# Fitting a minibinder to an aspartate racemase

The target is an aspartate racemase from Alphaproteobacteria, or possibly one domain of it: MLIRSLDFATIESLQASGRWEDAGDILNREAKALERGGADFIILATNTMHKLADAMMQGVSIPLLHIADATAARIKQQDLRTPGLMATAFTMEQSFYVDRLKAAGLSYILPDAPDRAETHRIIYEELCRDVITADSGTAYRDIAARLVERGADCLILGCTEVGMLLNQELVAVPVFDTTLIHCDAALAMALDD

The starting minibinder has 63 residues: GERHMKRRRGLIFIDDQEKKRYLEAFAERLRLLIAELEGDPNSQIAAAEFKKVLQQLEDIVNQ

Predicted complex (target, then binder):
Amino acid sequence: MLIRSLDFATIESLQASGRWEDAGDILNREAKALERGGADFIILATNTMHKLADAMMQGVSIPLLHIADATAARIKQQDLRTPGLMATAFTMEQSFYVDRLKAAGLSYILPDAPDRAETHRIIYEELCRDVITADSGTAYRDIAARLVERGADCLILGCTEVGMLLNQELVAVPVFDTTLIHCDAALAMALDD
Amino acid sequence: GERHMKRRRGLIFIDDQEKKRYLEAFAERLRLLIAELEGDPNSQIAAAEFKKVLQQLEDIVNQ
């Protein structure tokens, strides 16, 4: 397995100054180096870099295994159509994840604005710091229940932190952990043709 | 026929602060796959190959 770690502070600085072409060039150079080094496919471990996926893959013949595509495929295999998405505000409110769901033929449901803000707050203020509270567990179950009431037939856990408060036993619909599905898809791709 | 790990290699682009969390999840899923492969007589070569990958990941995670 080939692993490359980028200086995210450099990428983040370029993004903050609006230099998206420079950030895309760095990713493209790394993707080409991996292809020359004998990689058979590429994974992106962070959601932010997927905004640059097209620029990264310019002139690269090996495939990108996109985290949203892997999740959408698993949802479709179970004949489900309308995931509710609980994730960071970046993932829920930017187009890069949900556009892949739509391209796969799925609908999706986002929490309303107050519920998106609460989902995000609990991730960054509590769960990223390993703080687990009963009140936040109740809040997440209530957000998930509202998604189901609005027509979600399954739930995407869009980062590992959400899985600290929600699991299959706590919600009435099937649960899809996007990170674990991505890892499993990469391992399956590595095992056979 | 006998199952093998293909020479397929994944690349993970993560920041230094989040690399460990993703690699820990990957290693856990890999341990589960190895256990499944060890239970299948036709997958012993693949299991051994994936154990080498697991050791590489564990060395990185524990740095």

The binder sets a strand beside the target's strands around Ile3 and Ile43, while its two helices meet a largely hydrophobic target helix that includes Cys183, Leu187 and Leu191. All structures and binding changes here are computed predictions, not lab measurements. Each round is compared with the parent sequence, meaning the best design so far.

## The strand and the helical face

Round 1 changes isoleucine 14 to phenylalanine on the binder's strand, where isoleucine touches the target's Thr46. The binder bearing this replacement is predicted to outperform the parent sequence, and takes its place. The ring keeps Thr46 and reaches the target's Leu6, Phe8, Ile11, Leu27 and Met49, probably filling a hydrophobic pocket that isoleucine cannot span.

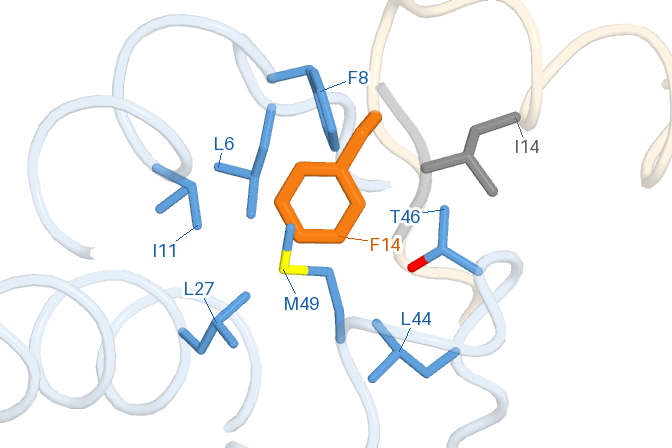
Isoleucine 14 (gray) to phenylalanine (orange), with target residues including Leu6, Phe8, Thr46 and Met49 in blue. Here and below, any dashes link polar atoms that lie close in one sampled model; the discussion ignores those that don't recur across predictions.

Round 2 changes phenylalanine 50 to methionine in the binder's second helix, where the ring rests on the target's Leu187, Ala190 and Leu191. This should make binding little different, and the parent sequence stays. Methionine retains only Leu191, but the binder's Leu33 now touches that residue too, perhaps compensating.

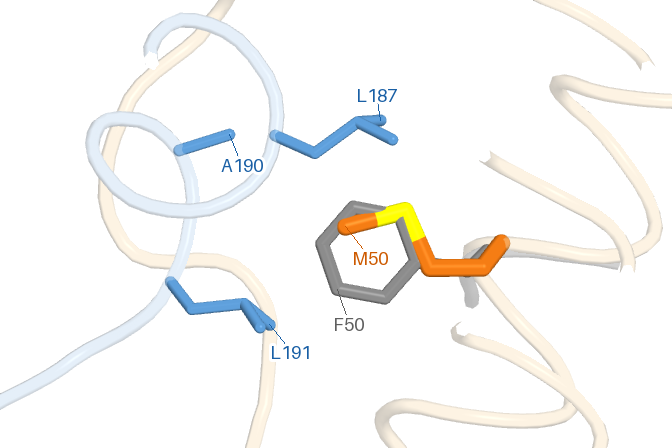
Phenylalanine 50 to methionine, beside target Leu187, Ala190 and Leu191.

Round 3 changes tyrosine 22 to methionine in the binder's first helix. The tyrosine lies against the target's Ala45, Thr179 and Cys183 and hydrogen-bonds to His182. The replacement greatly weakens predicted binding and is dropped. Methionine touches only the target's Ala45 and Thr46, so the likely cost is a lost bridge to the target helix.

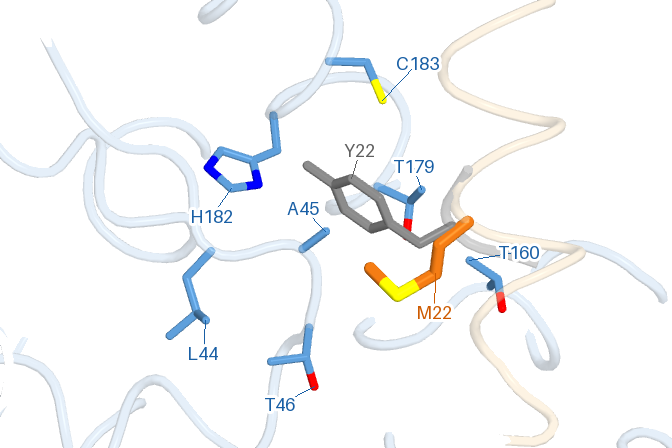
Tyrosine 22 to methionine, among target Ala45, Thr179, His182 and Cys183.

## The leading loop and the first helix

Round 4 changes arginine 8 to lysine in the binder's leading loop, which hydrogen-bonds through its backbone to the target's Asp40. The computed result is essentially unaltered binding, so arginine stays. Lysine preserves those bonds, as expected for contacts made by the main chain.

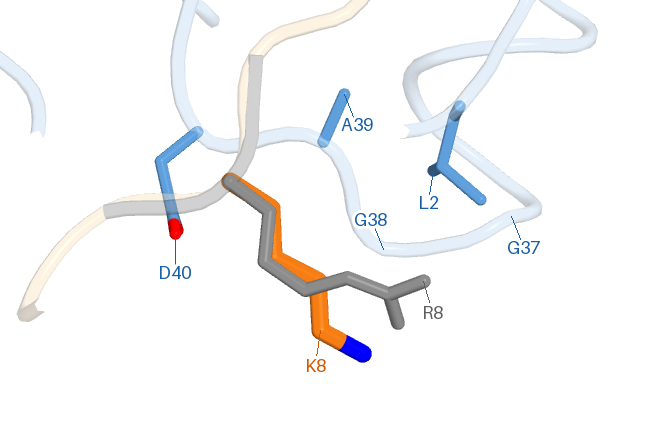
Arginine 8 to lysine, near target Leu2 and Asp40.

Round 5 changes the binder's arginine 21 to tyrosine, where arginine forms a salt bridge with the target's Glu161. As far as predicted binding goes, the replacement is neutral, and it is not kept. Tyrosine leans on the target's Thr160 instead, suggesting that the bridge is dispensable or that new packing offsets its loss.

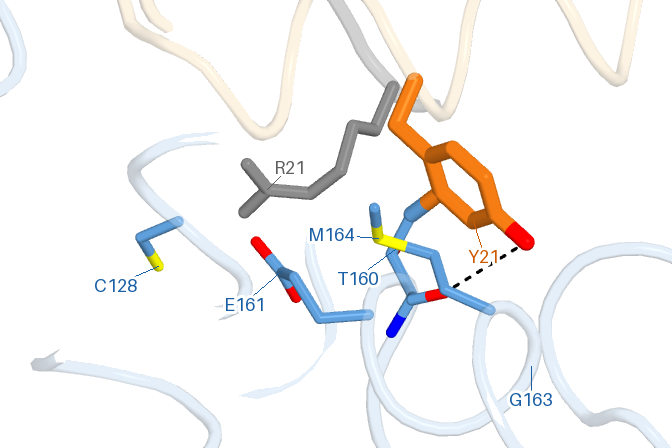
Arginine 21 to tyrosine, near target Cys128, Thr160 and Glu161.

Round 6 changes the binder's alanine 25 to tryptophan. The alanine only grazes the target's Thr179, Leu180 and Cys183. Modelled with the target, the variant appears to be a much weaker binder and is set aside. Tryptophan contacts the target's Thr160 and Thr179, while the binder's Arg21 loses its salt bridge. Since round 5 tolerates that loss, crowding is the likelier cause.

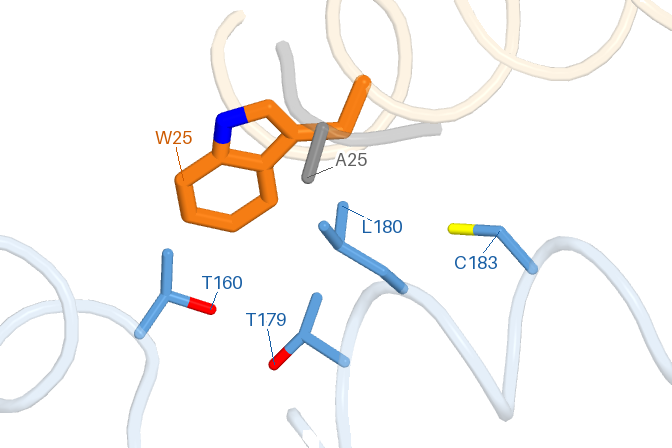
Alanine 25 to tryptophan, facing target Thr160, Thr179, Leu180 and Cys183.

## The strand's flanks and the second helix

Round 7 changes the binder's leucine 11 to tyrosine and aspartate 16 to histidine. Leucine nestles among the target's Met1, Ile43 and Ala45, while aspartate, in the loop after the strand, touches the target's Phe8. The binder bearing both is predicted to underperform the parent sequence, so neither is kept. Tyrosine holds its backbone bonds but loses Met1 and Ala45, and histidine scarcely reaches Phe8. Poorer packing at either position could be responsible.

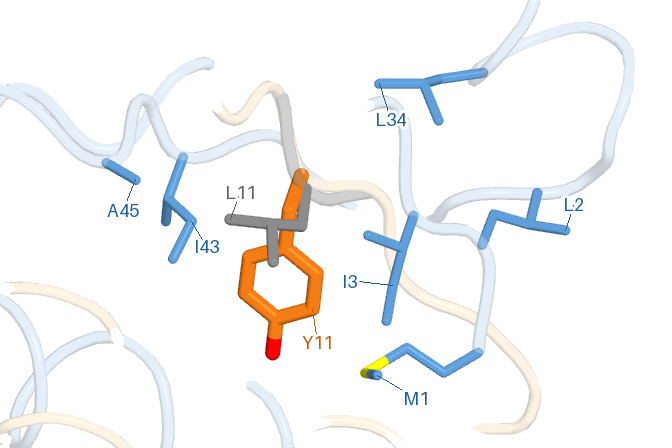
Leucine 11 to tyrosine, among target Met1, Ile43 and Ala45.

Round 8 changes the binder's phenylalanine 50 to isoleucine, over the target's Leu187, Ala190 and Leu191. This should make binding far weaker, and phenylalanine stays. Isoleucine makes no lasting contact with the target. Its short, branched side chain apparently cannot cross a gap that the longer methionine can.

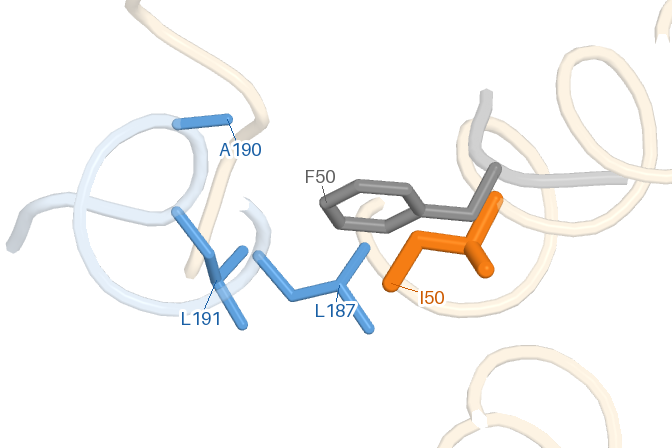
Phenylalanine 50 to isoleucine, with target Leu187, Ala190 and Leu191.

Round 9 pairs arginine 8 to lysine with glutamine 56 to asparagine. The binder's Arg8 bonds to the target's Asp40, and its Gln56, on the second helix, hydrogen-bonds to the backbone of the target's Met1. The pair weakens predicted binding and is dropped. Lysine keeps the Asp40 bonds, whereas the shorter asparagine loses touch with the target. Because lysine alone is neutral, suspicion falls on position 56.

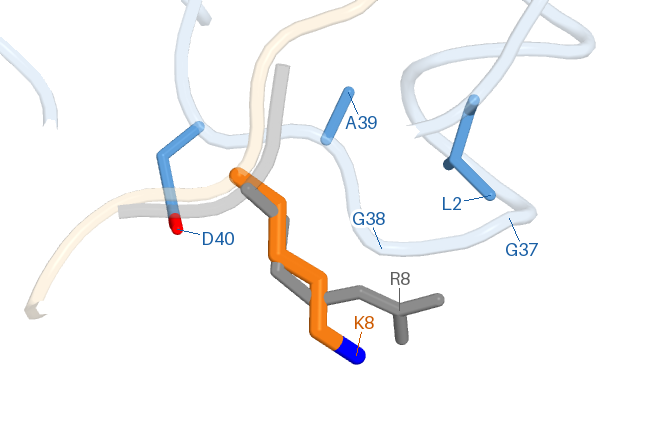
Arginine 8 to lysine, beside target Leu2 and Gly37 through Asp40.

Round 10 changes the binder's aspartate 15 to methionine, just past the strand, where its backbone pairs with the target's Leu6. The computed result is weaker binding, so aspartate stays. That pairing survives, but the binder's Gln56 and Leu57 lose contact with the target's Met1. The local contacts do not explain the result.

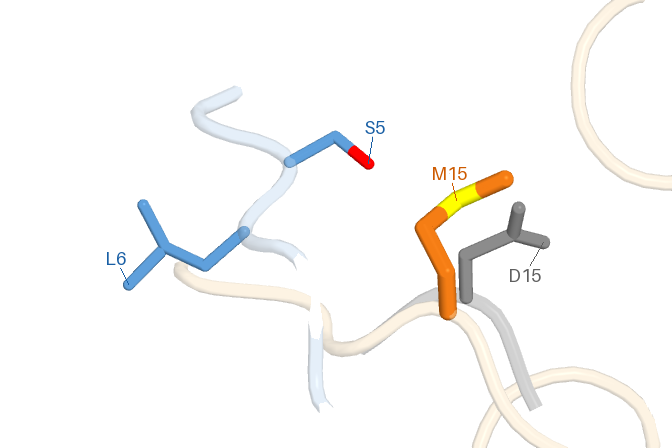
Aspartate 15 to methionine, next to target Ser5 and Leu6.

## Along the target helix

Round 11 changes leucine 30 to tryptophan and leucine 33 to tryptophan in the binder's first helix. Both leucines rest on the target's Leu187. For predicted binding, the pair is strongly detrimental, and it is discarded. Both rings touch Leu187, and the binder's Trp33 adds the target's Asp184, Ala188 and Leu191. However, the binder's Arg3 loses Leu191 and its Phe50 loses Ala190, suggesting that the added bulk displaces neighbors.

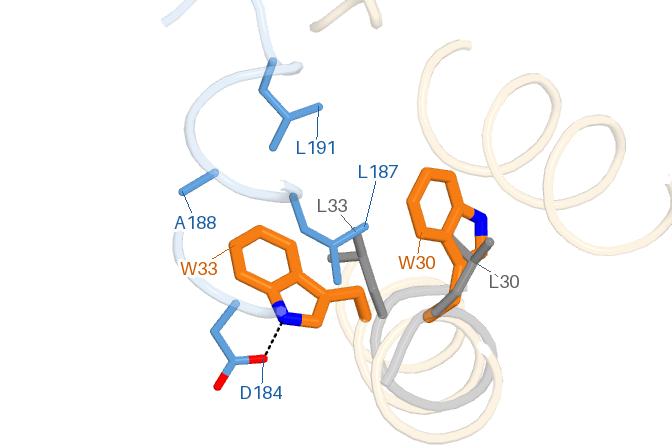
Leucines 30 and 33 to tryptophan, along target Asp184, Leu187, Ala188 and Leu191.

Round 12 changes the binder's phenylalanine 50 to tryptophan, at its contact with the target's Leu187, Ala190 and Leu191. In the modelled complex, this variant seems a far weaker binder and is not kept. Tryptophan touches the same residues, so the contacts offer little explanation. The larger ring may strain the fit.

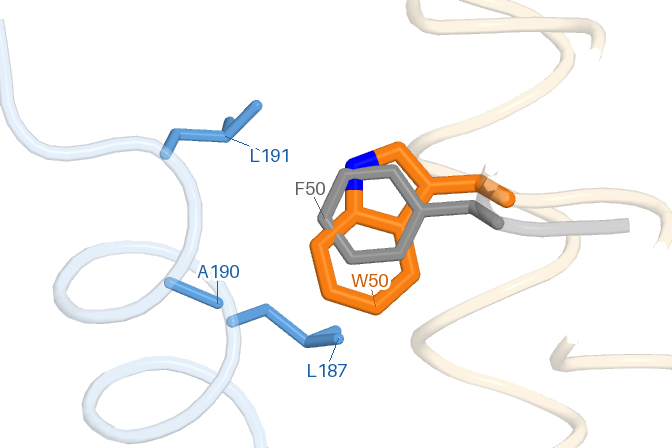
Phenylalanine 50 to tryptophan, opposite target Leu187, Ala190 and Leu191.

Round 13 changes the binder's tyrosine 22 to phenylalanine and arginine 29 to glutamine. Tyrosine hydrogen-bonds to the target's His182, while arginine lies on the target's Leu180 and Cys183 and forms a salt bridge with Asp184. The binder bearing both is predicted to fall far below the parent sequence, which stays. Packing at both positions survives, but the His182 bond disappears and the salt bridge becomes a neutral side chain's hydrogen bond. These polar contacts probably matter, though their contributions cannot be separated.

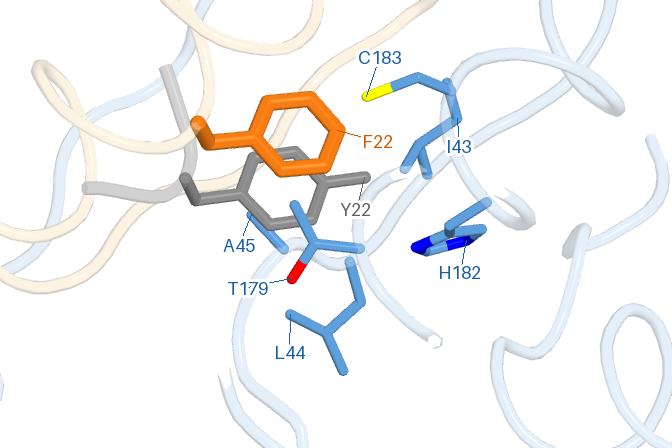
Tyrosine 22 to phenylalanine, among target Ala45, Thr179, His182 and Cys183.

## Around the target's first strand

Round 14 changes the binder's phenylalanine 13 to tyrosine and lysine 19 to serine. In the parent sequence, the strand's phenylalanine sits against the target's Ile3 and Ser5, while the first helix's lysine has no consistent target partner. Adding both should make binding much tighter, and the variant becomes the parent sequence. Tyrosine hydrogen-bonds to the target's Ser5 and packs against Arg4, and serine bonds to the backbone of the target's Ala45. The binder's Asp15 also gains a bond to the target's Phe8 backbone, despite nearing the like-charged Asp7. Well-placed hydroxyls are a plausible explanation, but the credit belongs to the pair.

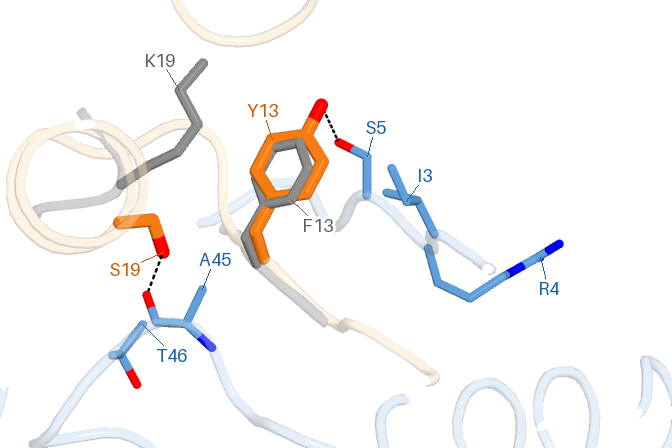
Phenylalanine 13 to tyrosine and lysine 19 to serine, with target Ile3, Arg4, Ser5 and Ala45.

Round 15 tries the binder's arginine 8 to lysine in this new background, where arginine touches the target's Leu2 and bonds to Asp40. Computed binding is about the same, and arginine remains. Lysine reproduces those contacts, again suggesting that either long, positive side chain will serve.

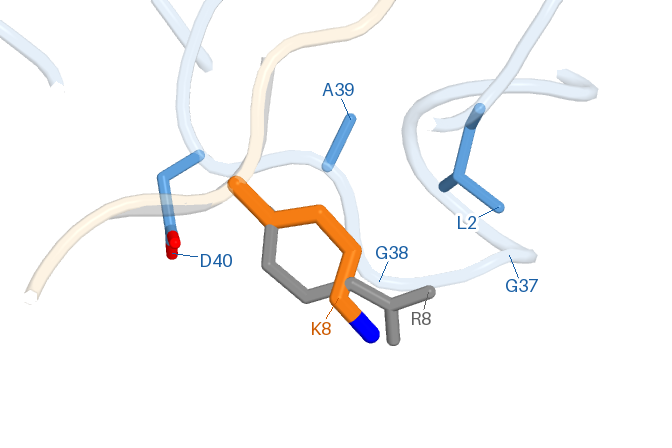
Arginine 8 to lysine, with target Leu2, Ala39 and Asp40.

Round 16 changes arginine 9 to methionine on the binder's strand, where arginine lies among the target's Met1, Phe41, Ala186 and Ala190. As far as predicted binding goes, the replacement is beneficial, and it is kept. Methionine has the same neighbors and the same backbone pairing with the target's Leu2. The gain probably comes from filling a hydrophobic recess without burying a charge.

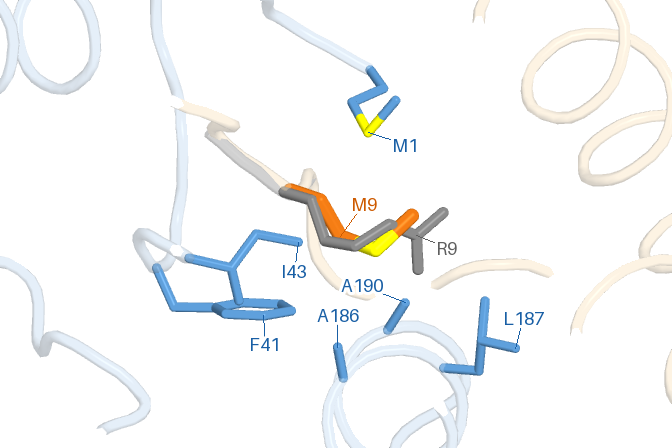
Arginine 9 to methionine, among target Met1, Phe41, Ala186 and Ala190.

## The whole interface

The best design combines arginine 9 to methionine, phenylalanine 13 to tyrosine, isoleucine 14 to phenylalanine and lysine 19 to serine. It is predicted to bind far better than the start, with a confidently modelled interface.

Its sequence is: GERHMKRRMGLIYFDDQESKRYLEAFAERLRLLIAELEGDPNSQIAAAEFKKVLQQLEDIVNQ

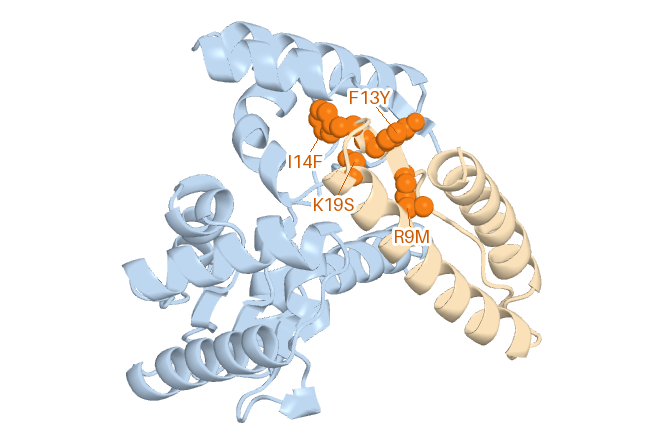
The final complex, with the target pale blue, the binder pale orange and side chains that differ from the start as orange spheres.

The predictions favor a binder strand that pairs through its backbone with the target's strands and supplies fitting hydrophobic side chains: methionine at 9, phenylalanine at 14 and probably leucine at 11. Around these, they favor Tyr13 and Ser19 together, aspartate at 15, and probably glutamine's reach at 56.

Against the target helix, the favored binder keeps tyrosine at 22, a small residue at 25, and phenylalanine or methionine at 50. Paired replacements also point, less directly, to arginine at 29 and leucines at 30 and 33. Position 8 tolerates lysine, and 21 tolerates tyrosine. The models argue against shortening side chains that reach the target, stripping the polar contacts to its His182 and Asp184 together, or loading the helical face with tryptophan, even where it adds contacts.